Designing an antibody against a charged face of a sunflower kinase

How does an antibody grip a surface where lysines and arginines crowd around small hydrophobic patches? Covering those patches strips water from nearby charges and polar groups, which then need new partners. That is the problem posed by this site on a non-specific serine/threonine protein kinase from Helianthus annuus.

The target sequence is: MCKMGKMKKLLMIQNNFTGGLPENYASCTSLIRLRVKNNSLSGRVPFGIWSLPNLGITDLEMNQFEGQVGRNIGEAKSLAHLFLANNRFSGELPMEISNASSMVEIRLTSNLFSGEIPVILVA

The starting antibody Fv is: VH: QVQLVESGAEVKKPGSSVKVSCKASGGTFSKYIFSWVRQAPGQGPEWMGGISPSEGTTKYAPKFQGRVTITADDFAGTVYMELSSLRSEDTAMYYCAKIGGDYFFDYMDVWGKGTTVTVSS VL: QSVLTQPPSVSAAPGQKVTISCSGSSSNFKYNDVSWYQQLPGTAPKLLIYDDNKRPSGIPDRFSGSKSGTSATLGITGLQTGDEADYYCGTGMIWGTIQAVFGGGTKLTVL

In silico complex, binder last:
Amino acid sequence: MCKMGKMKKLLMIQNNFTGGLPENYASCTSLIRLRVKNNSLSGRVPFGIWSLPNLGITDLEMNQFEGQVGRNIGEAKSLAHLFLANNRFSGELPMEISNASSMVEIRLTSNLFSGEIPVILVA
Amino acid sequence: QVQLVESGAEVKKPGSSVKVSCKASGGTFSKYIFSWVRQAPGQGPEWMGGISPSEGTTKYAPKFQGRVTITADDFAGTVYMELSSLRSEDTAMYYCAKIGGDYFFDYMDVWGKGTTVTVSS
Amino acid sequence: QSVLTQPPSVSAAPGQKVTISCSGSSSNFKYNDVSWYQQLPGTAPKLLIYDDNKRPSGIPDRFSGSKSGTSATLGITGLQTGDEADYYCGTGMIWGTIQAVFGGGTKLTVL
């Protein structure tokens, strides 16, 4: 729960959580780190998660998430590490990912992505 | 509760390699993130890299990329650091440490006593 | 050029208060917590402060930490001769290659 906008880290690595990421996490602008790796989470990632302004690490690996990476990821100016491996993400990567100018590492392996790889722009 | 003990001091010639071990006891080895940090005489600590056995990931500081290899043996409860192409500026105290947080750049809450590697011709 | 800058030395009398500063970039400090380590002569570093201002079990409350903008501060009150040590700040870097970084250290002398 992002109570009073003060929660900076949401860390639930290697548990048995199920269901989706709660929609209200998409408004938790204080988050700097989101790590829910290795659970049984599913469904679509709330659209606002992709654009959280202070989030530096987004680690959703080893779950059952589906859907596409939101095009608003280009607004994620703090995002340096995007870890999505071992899920059910699909569709094309949005071209806007090139606008996430802090990006250092993207892990996408073992998903259902398709289409062209976006051209990486110099920051 | 967790205790870390590095292998004994070593004296090496330039151009050779050294492999230091760090035995961890107490707690659940596979859940920990380990770092290797060195400290040259009269200088501050310098992070070399780390390993997360449960995540299967390893990270290296740019200065050591290509020369350092960090591995873990879950069965033995031991972390290893191998540094190749040694030179005199690699003479230092080498520490293993356990991360208290959840990622490689987080604080180090348990440190080994350290072991000296001396590189001389 | 160290990412984190500390004064090389500070001193104060027994019973007094001292602060040790650690300068870093505002972007690094906004997104990464600061830790502080004490290194007594001939020993390994020991964690004093983590997550900017938290003490591990066994660290007395006369040690405190804070962070604002480009500066982090370790405060030590009620100075004791046993506090003579080197003090290092540490933080993370995520803008480029992930790494932990340490300051150059501050030698505390208790006069």
């Amino acid at each position: 729960m992002c109570k009073m906008g003060k929660m900076k880290k949401l860390l639930m690595i290697q548990n048995n959580f199920t269901g989706g990421l709660p929609e209200n996490y998409a408004s938790c602008t204080s988050l700097i780190r989101l790590r829910v790796k290795n659970n049984s989470l599913s469904g679509r990632v709330p659209f606002g998660i992709w654009s959280l302004p202070n989030l530096g690490i987004t680690d959703l690996e080893m779950n059952q998430f589906e859907g596409q990476v939101g095009r608003n990821i280009g607004e994620a100016k703090s995002l340096a590490h995007l870890f999505l491996a071992n899920n059910r993400f699909s569709g094309e990567l949005p071209m806007e990912i090139s606008n996430a100018s802090s990006m250092v590492e993207i892990r996408l392996t073992s998903n259902l992505f398709s289409g062209e790889i976006p051209v990486i722009l110099v920051a | 509760q967790v205790q870390l003990v590095e292998s004994g001091a070593e004296v090496k010639k330039p151009g050779s390699s050294v492999k230091v071990s760090c035995k961890a006891s107490g707690g659940t080895f596979s859940k920990y993130i380990f770092s290797w940090v060195r400290q040259a005489p009269g200088q501050g600590p310098e992070w070399m890299g780390g390993i997360s056995p449960s995540e299967g990931t390893t990270k290296y500081a740019p200065k050591f990329q290509g020369r350092v290899t960090i591995t873990a043996d879950d069965f033995a409860g031991t972390v290893y650091m191998e540094l190749s192409s040694l030179r005199s500026e690699d003479t230092a105290m080498y520490y293993c440490a356990k991360i208290g947080g959840d990622y490689f750049f987080d604080y180090m809450d348990v440190w080994g006593k350290g072991t000296t590697v001396t590189v001389s011709s | 050029q160290s990412v984190l800058t500390q004064p090389p030395s500070v001193s104060a009398a027994p019973g007094q208060k001292v602060t040790i500063s650690c300068s870093g970039s505002s972007s690094n400090f906004k997104y990464n917590d600061v830790s502080w380590y004490q290194q007594l002569p001939g020993t390994a570093p020991k964690l004093l402060i983590y997550d900017d201002n938290k003490r591990p079990s066994g660290i007395p409350d006369r040690f405190s930490g804070s962070k604002s903008g480009t500066s982090a501060t370790l405060g030590i009150t009620g100075l004791q001769t046993g506090d003579e040590a080197d003090y290092y700040c540490g933080t993370g870097m995520i803008w480029g290659t992930i790494q932990a970084v340490f300051g150059g250290g501050t030698k505390l002398t208790v006069l």

All structures and effects on binding here come from computation, not experiment. Numbering is sequential along each chain. Antibody residues are marked heavy or light, and unmarked residues belong to the target. Each mutant is made from and compared with the template, the best design so far.

Q: Keep, cut or indifferent: heavy glutamate 55 to aspartate, tyrosine 103 to glutamine and aspartate 106 to glutamine, with light tryptophan 95 to threonine?

A: Cut; predicted binding is far worse. In the template, heavy Glu55 forms salt bridges with Arg35 and Lys37, heavy Asp106 pairs with Arg33, heavy Tyr103 covers Arg35 and Ile57, and light Trp95 rests against Ser102. The mutant has no reliable placement, so the damage cannot be apportioned.

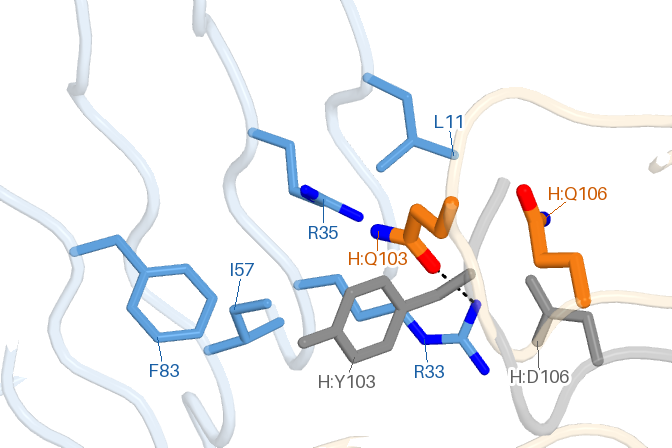
Heavy tyrosine 103 and aspartate 106 each change to glutamine near Arg33, Arg35 and Ile57, with old side chains gray, new ones orange and target residues blue. Only one of the repeated predictions is pictured each time, with dashes for its possible hydrogen bonds; the text counts only contacts that most of the models share.

Q: Claim: heavy serine 54 to leucine, with light lysine 30 to phenylalanine and glycine 96 to serine, beats the template. Agree?

A: Agree; it is predicted to bind better and becomes the template. Heavy Leu54 lies against Gln14, which serine only grazed. Light Phe30 trades a hydrogen bond to Asn54 for packing, and light Ser96 brushes His81 and Val104. More buried surface and less positive charge may both help, though no change is isolated.

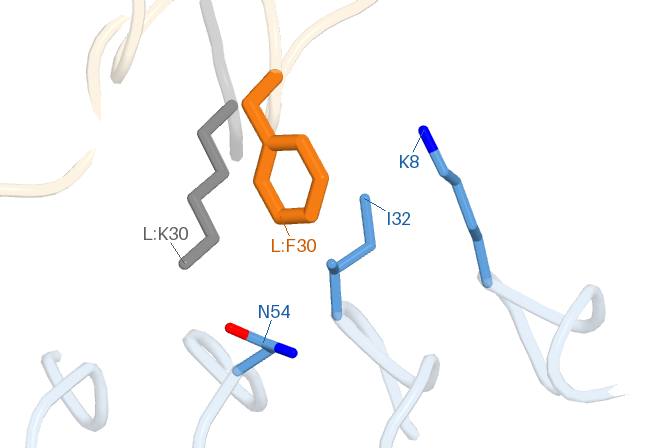
Light lysine 30 to phenylalanine, beside Lys8, Ile32 and Asn54.

Q: Are heavy phenylalanine 105 to tyrosine and aspartate 106 to asparagine, with light tyrosine 31 to proline and aspartate 33 to serine, beneficial?

A: No, they are predicted to be highly detrimental. The template's aspartates pair with Arg33 and Lys9, and light Tyr31 hydrogen-bonds to Ser78. The replacements lack those charges and that hydroxyl, which may be why no dependable pose emerges.

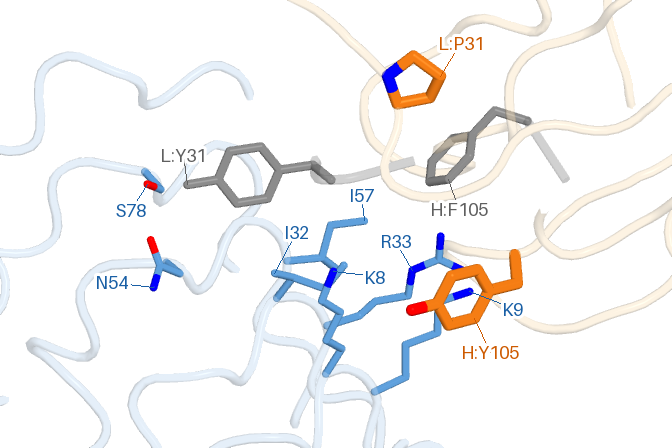
Light tyrosine 31 to proline and heavy phenylalanine 105 to tyrosine, overlaid on the earlier pose near Arg33, Asn54, Ile57 and Ser78.

Q: Could heavy leucine 54 to methionine, glutamate 55 to isoleucine and phenylalanine 105 to valine tighten the hold?

A: No, the predicted hold is far looser, and the pose uncertain. Isoleucine cannot reproduce heavy Glu55's salt bridges, and valine has less reach than heavy Phe105, which spans Arg33 and Ile57 from CDR-H3.

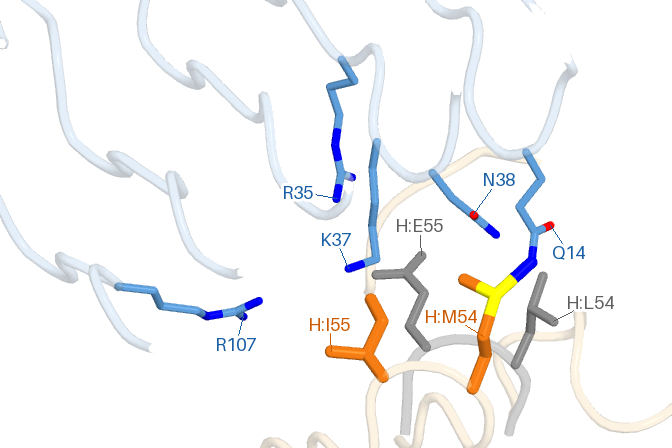
Heavy glutamate 55 to isoleucine and leucine 54 to methionine, near Gln14, Arg35 and Lys37.

Q: What is the call on heavy tyrosine 103 to histidine, with light asparagine 32 to lysine, aspartate 33 to alanine and isoleucine 98 to valine?

A: Cut; computed binding falls sharply, with no trustworthy pose. The side chains touching Ile57 and His81 shrink, the bridge to Lys9 goes, and a lysine arrives near Arg33. Repulsion and poorer packing are both plausible causes.

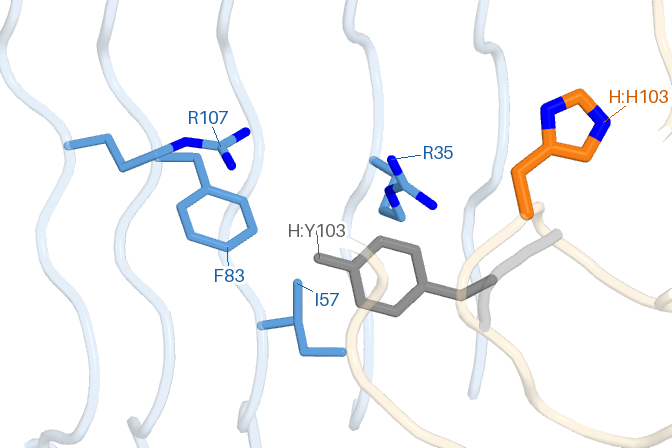
Heavy tyrosine 103 to histidine, among Arg35, Ile57 and Phe83.

Q: Claim: heavy phenylalanine 105 to isoleucine, with light aspartate 51 to tyrosine and isoleucine 98 to threonine, makes a better binder. Agree?

A: Disagree; it is predicted to bind worse. Light Thr98 gains a hydrogen bond to His81, but light Ile94 loses its backbone bond there. Heavy Ile105 only skims Arg33, heavy Tyr103 swaps Arg35 for His81, and light position 51 still just grazes Lys9. The new bonds apparently do not repay the losses.

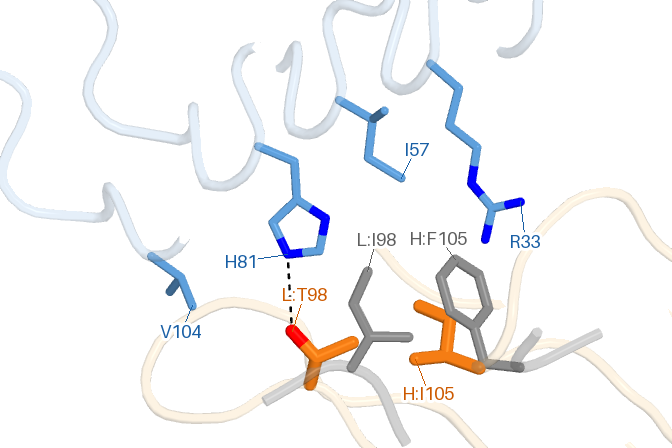
Light isoleucine 98 to threonine and heavy phenylalanine 105 to isoleucine, near Arg33, Ile57 and His81.

Q: Do heavy glutamate 55 to tryptophan and phenylalanine 105 to glutamate, with light tyrosine 31 to phenylalanine and serine 96 to tryptophan, benefit engagement?

A: No, they are predicted to harm it greatly, and the placement is unresolved. The bridges to Arg35 and Lys37 and the hydroxyl bond to Ser78 become impossible, while a charge replaces the ring against Ile57. The tryptophans may also crowd the interface.

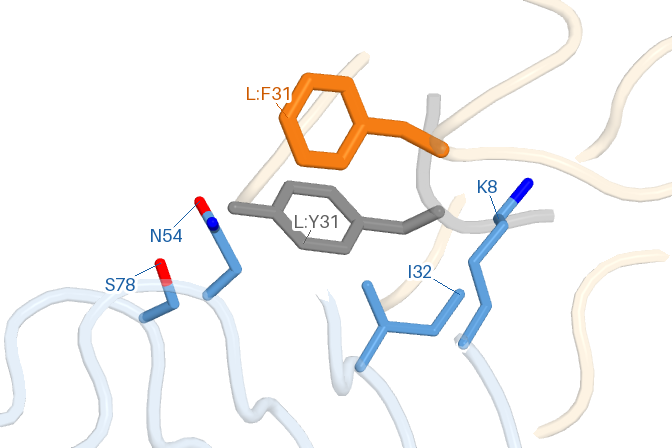
Light tyrosine 31 to phenylalanine, beside Ile32, Asn54 and Ser78.

Q: Might heavy leucine 54 to aspartate and tyrosine 103 to phenylalanine, with light tyrosine 31 to arginine, grip more tightly?

A: No, the modelled grip is looser. The pose shifts: heavy Phe103 leaves Arg35 and meets His81 and Phe83, and heavy Phe105 loses its packing. Light Arg31 bonds to Ser102, abandoning the tyrosine's niche at Ile32, Asn54 and Ser78, while heavy Asp54 scarcely reaches Gln14. A new bridge from light Asp52 to Lys8 seems insufficient compensation.

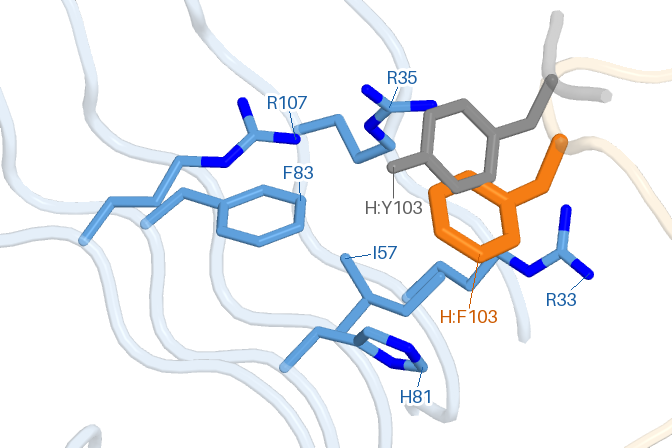
Heavy tyrosine 103 to phenylalanine, near Arg35, Ile57, His81 and Phe83.

Q: Keep or cut heavy glutamate 55 to tryptophan and phenylalanine 105 to glutamine, with light aspartate 51 to glutamate and tryptophan 95 to leucine?

A: Cut; predicted binding is much weaker, with no settled pose. The acid serving Arg35 and Lys37 again disappears, along with the rings against Ile57 and Ser102. The lost charge is a recurring suspect, but never acts alone.

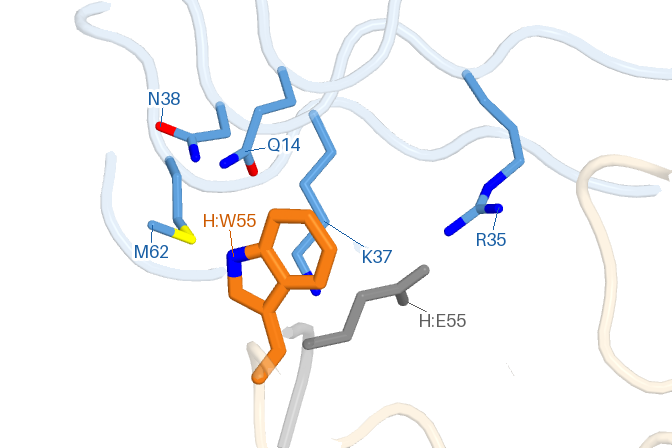
Heavy glutamate 55 to tryptophan, overlaid on the earlier pose near Gln14, Arg35 and Lys37.

Q: Claim: heavy aspartate 106 to threonine improves on the template. Agree?

A: Disagree; it is predicted to bind far worse. The salt bridge to Arg33 dwindles to a glancing touch. This lone change suggests that Arg33 needs a negative partner here, consistent with the earlier mutants carrying glutamine or asparagine.

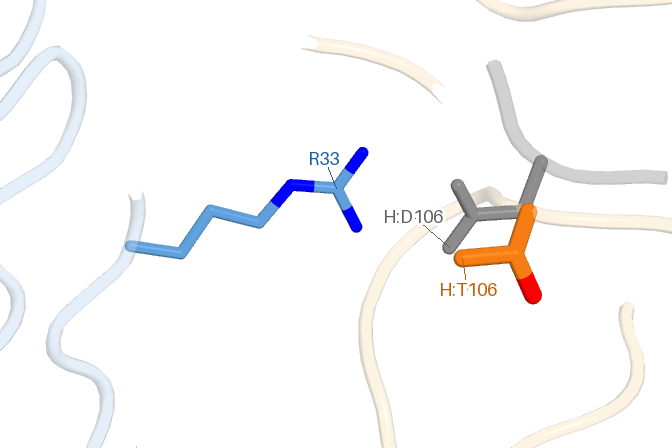
Heavy aspartate 106 to threonine, facing Arg33.

Q: Are heavy glycine 56 to arginine and phenylalanine 105 to leucine, with light tryptophan 95 to histidine and threonine 97 to serine, beneficial?

A: Yes, the prediction improves, and this becomes the template. Light His95 leaves the tryptophan's spot at Ser102, hydrogen-bonds to the Ser78 backbone and nestles against Ala80. Light Ile94 gains Ile57, which heavy Leu105 gives up while only brushing Arg33. Heavy Arg56 and light Ser97 make no lasting contact. The new bond may help, but the credit belongs to the set.

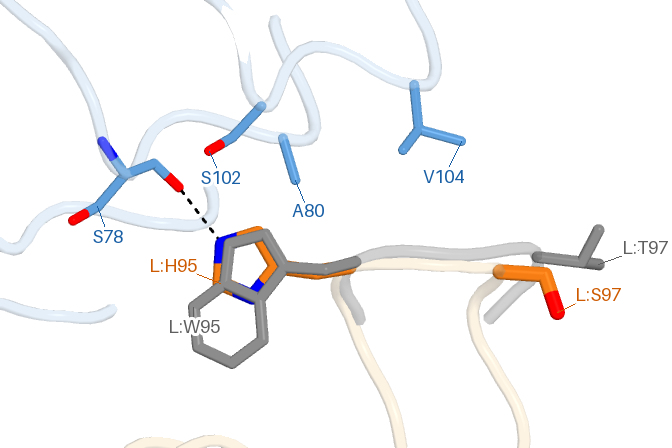
Light tryptophan 95 to histidine and threonine 97 to serine, near Ser78, Ala80 and Ser102.

Q: Could light histidine 95 to leucine tighten the hold?

A: No, the predicted hold loosens. Leucine leans against Ser78 but loses the hydrogen bond and the Ala80 contact. This CDR-L3 position probably benefits from a compact ring that can both pack and bond.

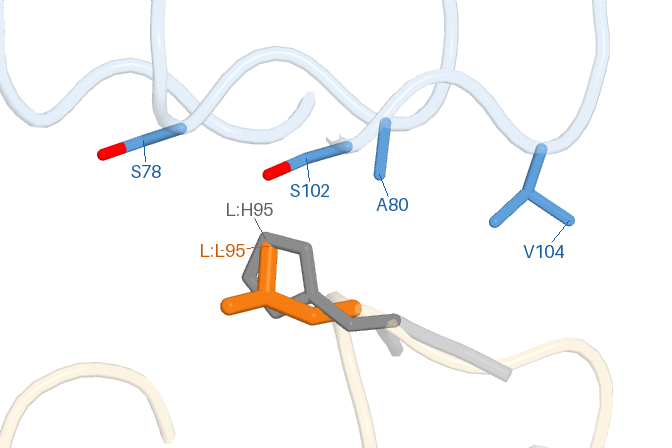
Light histidine 95 to leucine, beside Ser78 and Ala80.

Q: What is the call on heavy glutamate 55 to arginine, with light aspartate 33 to tyrosine and isoleucine 98 to leucine?

A: Cut; computed binding drops steeply, and the pose is in doubt. Arginine puts positive charge where Arg35 and Lys37 had an acidic partner, and tyrosine removes the bridge to Lys9. Light Ile98 has no stable contact to lose in this template.

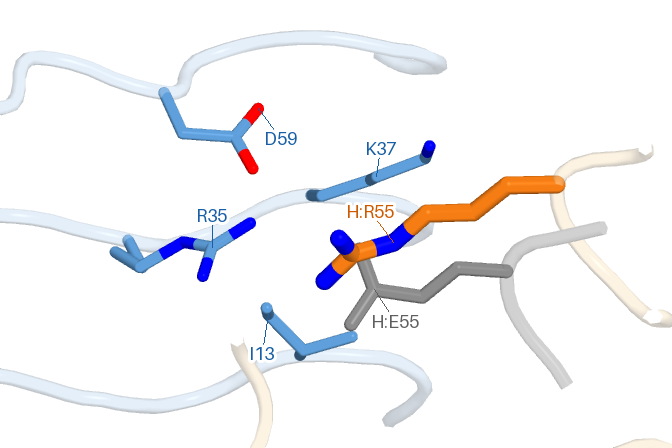
Heavy glutamate 55 to arginine, near Arg35, Lys37 and Asp59.

Q: Claim: light isoleucine 98 to leucine alone makes a better binder. Agree?

A: Agree; predicted binding improves, and this becomes the template. Leucine settles against Ile57 and His81 where isoleucine had no persistent contact, probably because it branches farther from the backbone. The previous mutant's loss therefore likely comes from its charge changes.

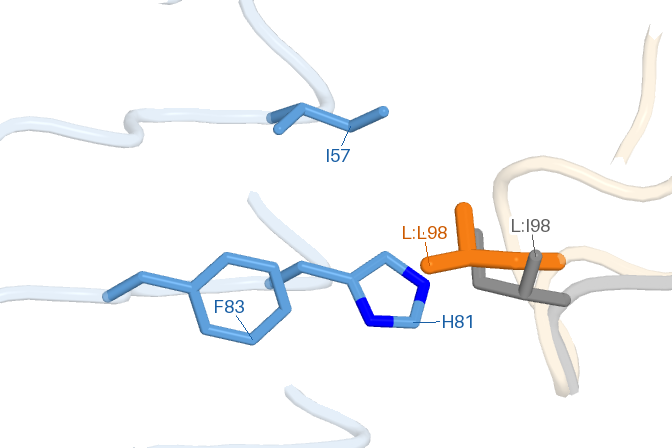
Light isoleucine 98 to leucine, beside Ile57, His81 and Phe83.

Q: Does heavy aspartate 102 to alanine, with light phenylalanine 30 to asparagine, isoleucine 94 to valine and leucine 98 to valine, help engagement?

A: No, it is predicted to hurt badly, leaving no convincing pose. In the template, heavy Asp102 touches Leu11, pairs with Arg33 and makes a backbone hydrogen bond with Arg35. Its charge goes just as the side chains covering Asn54, Ile57 and His81 shrink, and either loss could matter.

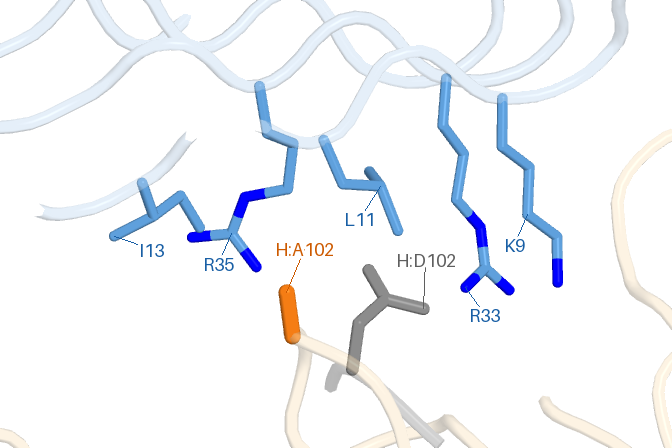
Heavy aspartate 102 to alanine, near Leu11, Arg33 and Arg35.

Q: Could heavy lysine 59 to tyrosine and tyrosine 103 to arginine, with light aspartate 33 to leucine, strengthen the hold?

A: No, the modelled hold is far weaker. Heavy Tyr59 gives up the bridge to Glu105, and light Leu33 trades bridges with Lys8 and Lys9 for packing against Lys9 and Ile32. Heavy Arg103 hardly meets Arg35, which also loses its bonds to heavy Glu55 and Asp102. The added positive charge may disrupt that network.

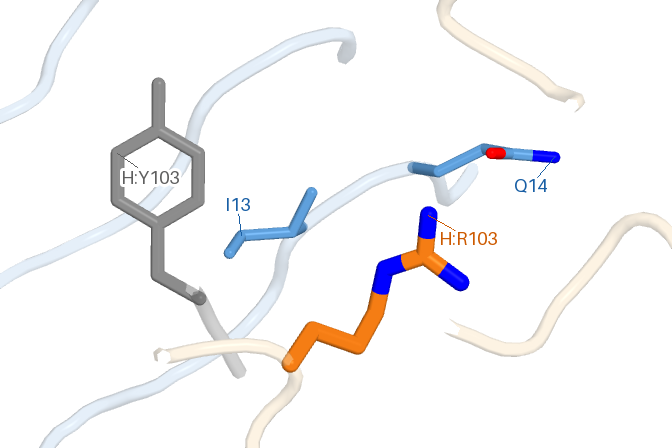
Heavy tyrosine 103 to arginine, with the old binder overlaid on the new pose and Ile13 and Gln14 drawn.

Q: Keep or cut heavy glutamate 55 to leucine, aspartate 102 to glutamine and tyrosine 103 to tryptophan, with light histidine 95 to glutamine?

A: Cut; predicted binding is far poorer, with no credible placement. Acids serving Arg33, Arg35 and Lys37 are neutralized, while the rings against Ile57 and Ala80 are replaced. Lost charge pairing is a likely contributor.

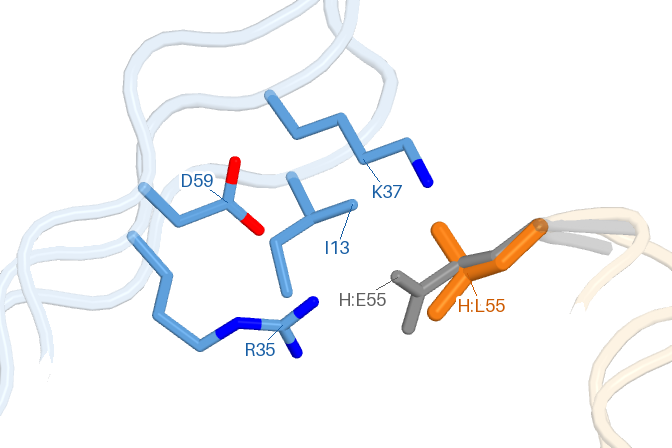
Heavy glutamate 55 to leucine, overlaid on the earlier pose near Ile13, Arg35 and Lys37.

The best design carries heavy Leu54, Arg56 and Leu105 with light Phe30, His95, Ser96, Ser97 and Leu98. It is predicted to bind far better than the start, with a confidently modelled interface.

Its sequence is: VH: QVQLVESGAEVKKPGSSVKVSCKASGGTFSKYIFSWVRQAPGQGPEWMGGISPLERTTKYAPKFQGRVTITADDFAGTVYMELSSLRSEDTAMYYCAKIGGDYFLDYMDVWGKGTTVTVSS VL: QSVLTQPPSVSAAPGQKVTISCSGSSSNFFYNDVSWYQQLPGTAPKLLIYDDNKRPSGIPDRFSGSKSGTSATLGITGLQTGDEADYYCGTGMIHSSLQAVFGGGTKLTVL

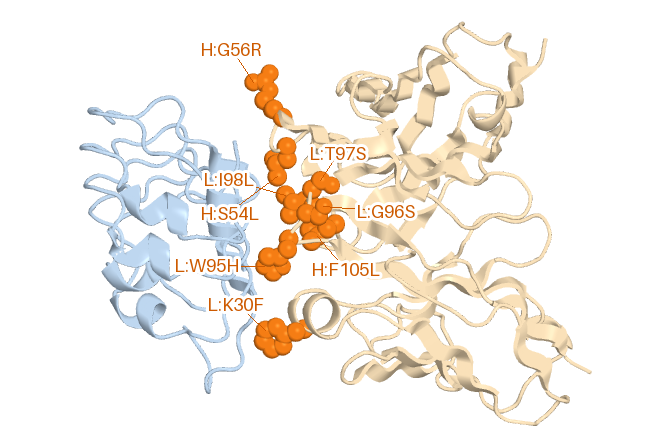
The final complex, with the target pale blue, the binder pale orange and side chains that differ from the start as orange spheres.

The predictions favor acids facing the target's basic residues: heavy Asp106 and Asp102 at Arg33, heavy Glu55 at Arg35 and Lys37, and light Asp33 at Lys8 and Lys9. Heavy Lys59 supplies the opposite charge for Glu105. Of these, only heavy Asp106 is tested alone.

Around those charges, the predictions favor close-fitting side chains: heavy Tyr103 and light Ile94 and Leu98 around Ile57, heavy Leu105 at Arg33, heavy Leu54 at Gln14, and light Phe30 at Asn54. Ser78 suits rings that can hydrogen-bond, as light Tyr31 and His95 do. Single changes support light His95 and Leu98, while the other choices rest on combinations. The predictions argue against neutralizing the paired acids, aiming positive charge at Arg33 or Arg35, and trading hydrogen-bonding rings for purely hydrophobic side chains.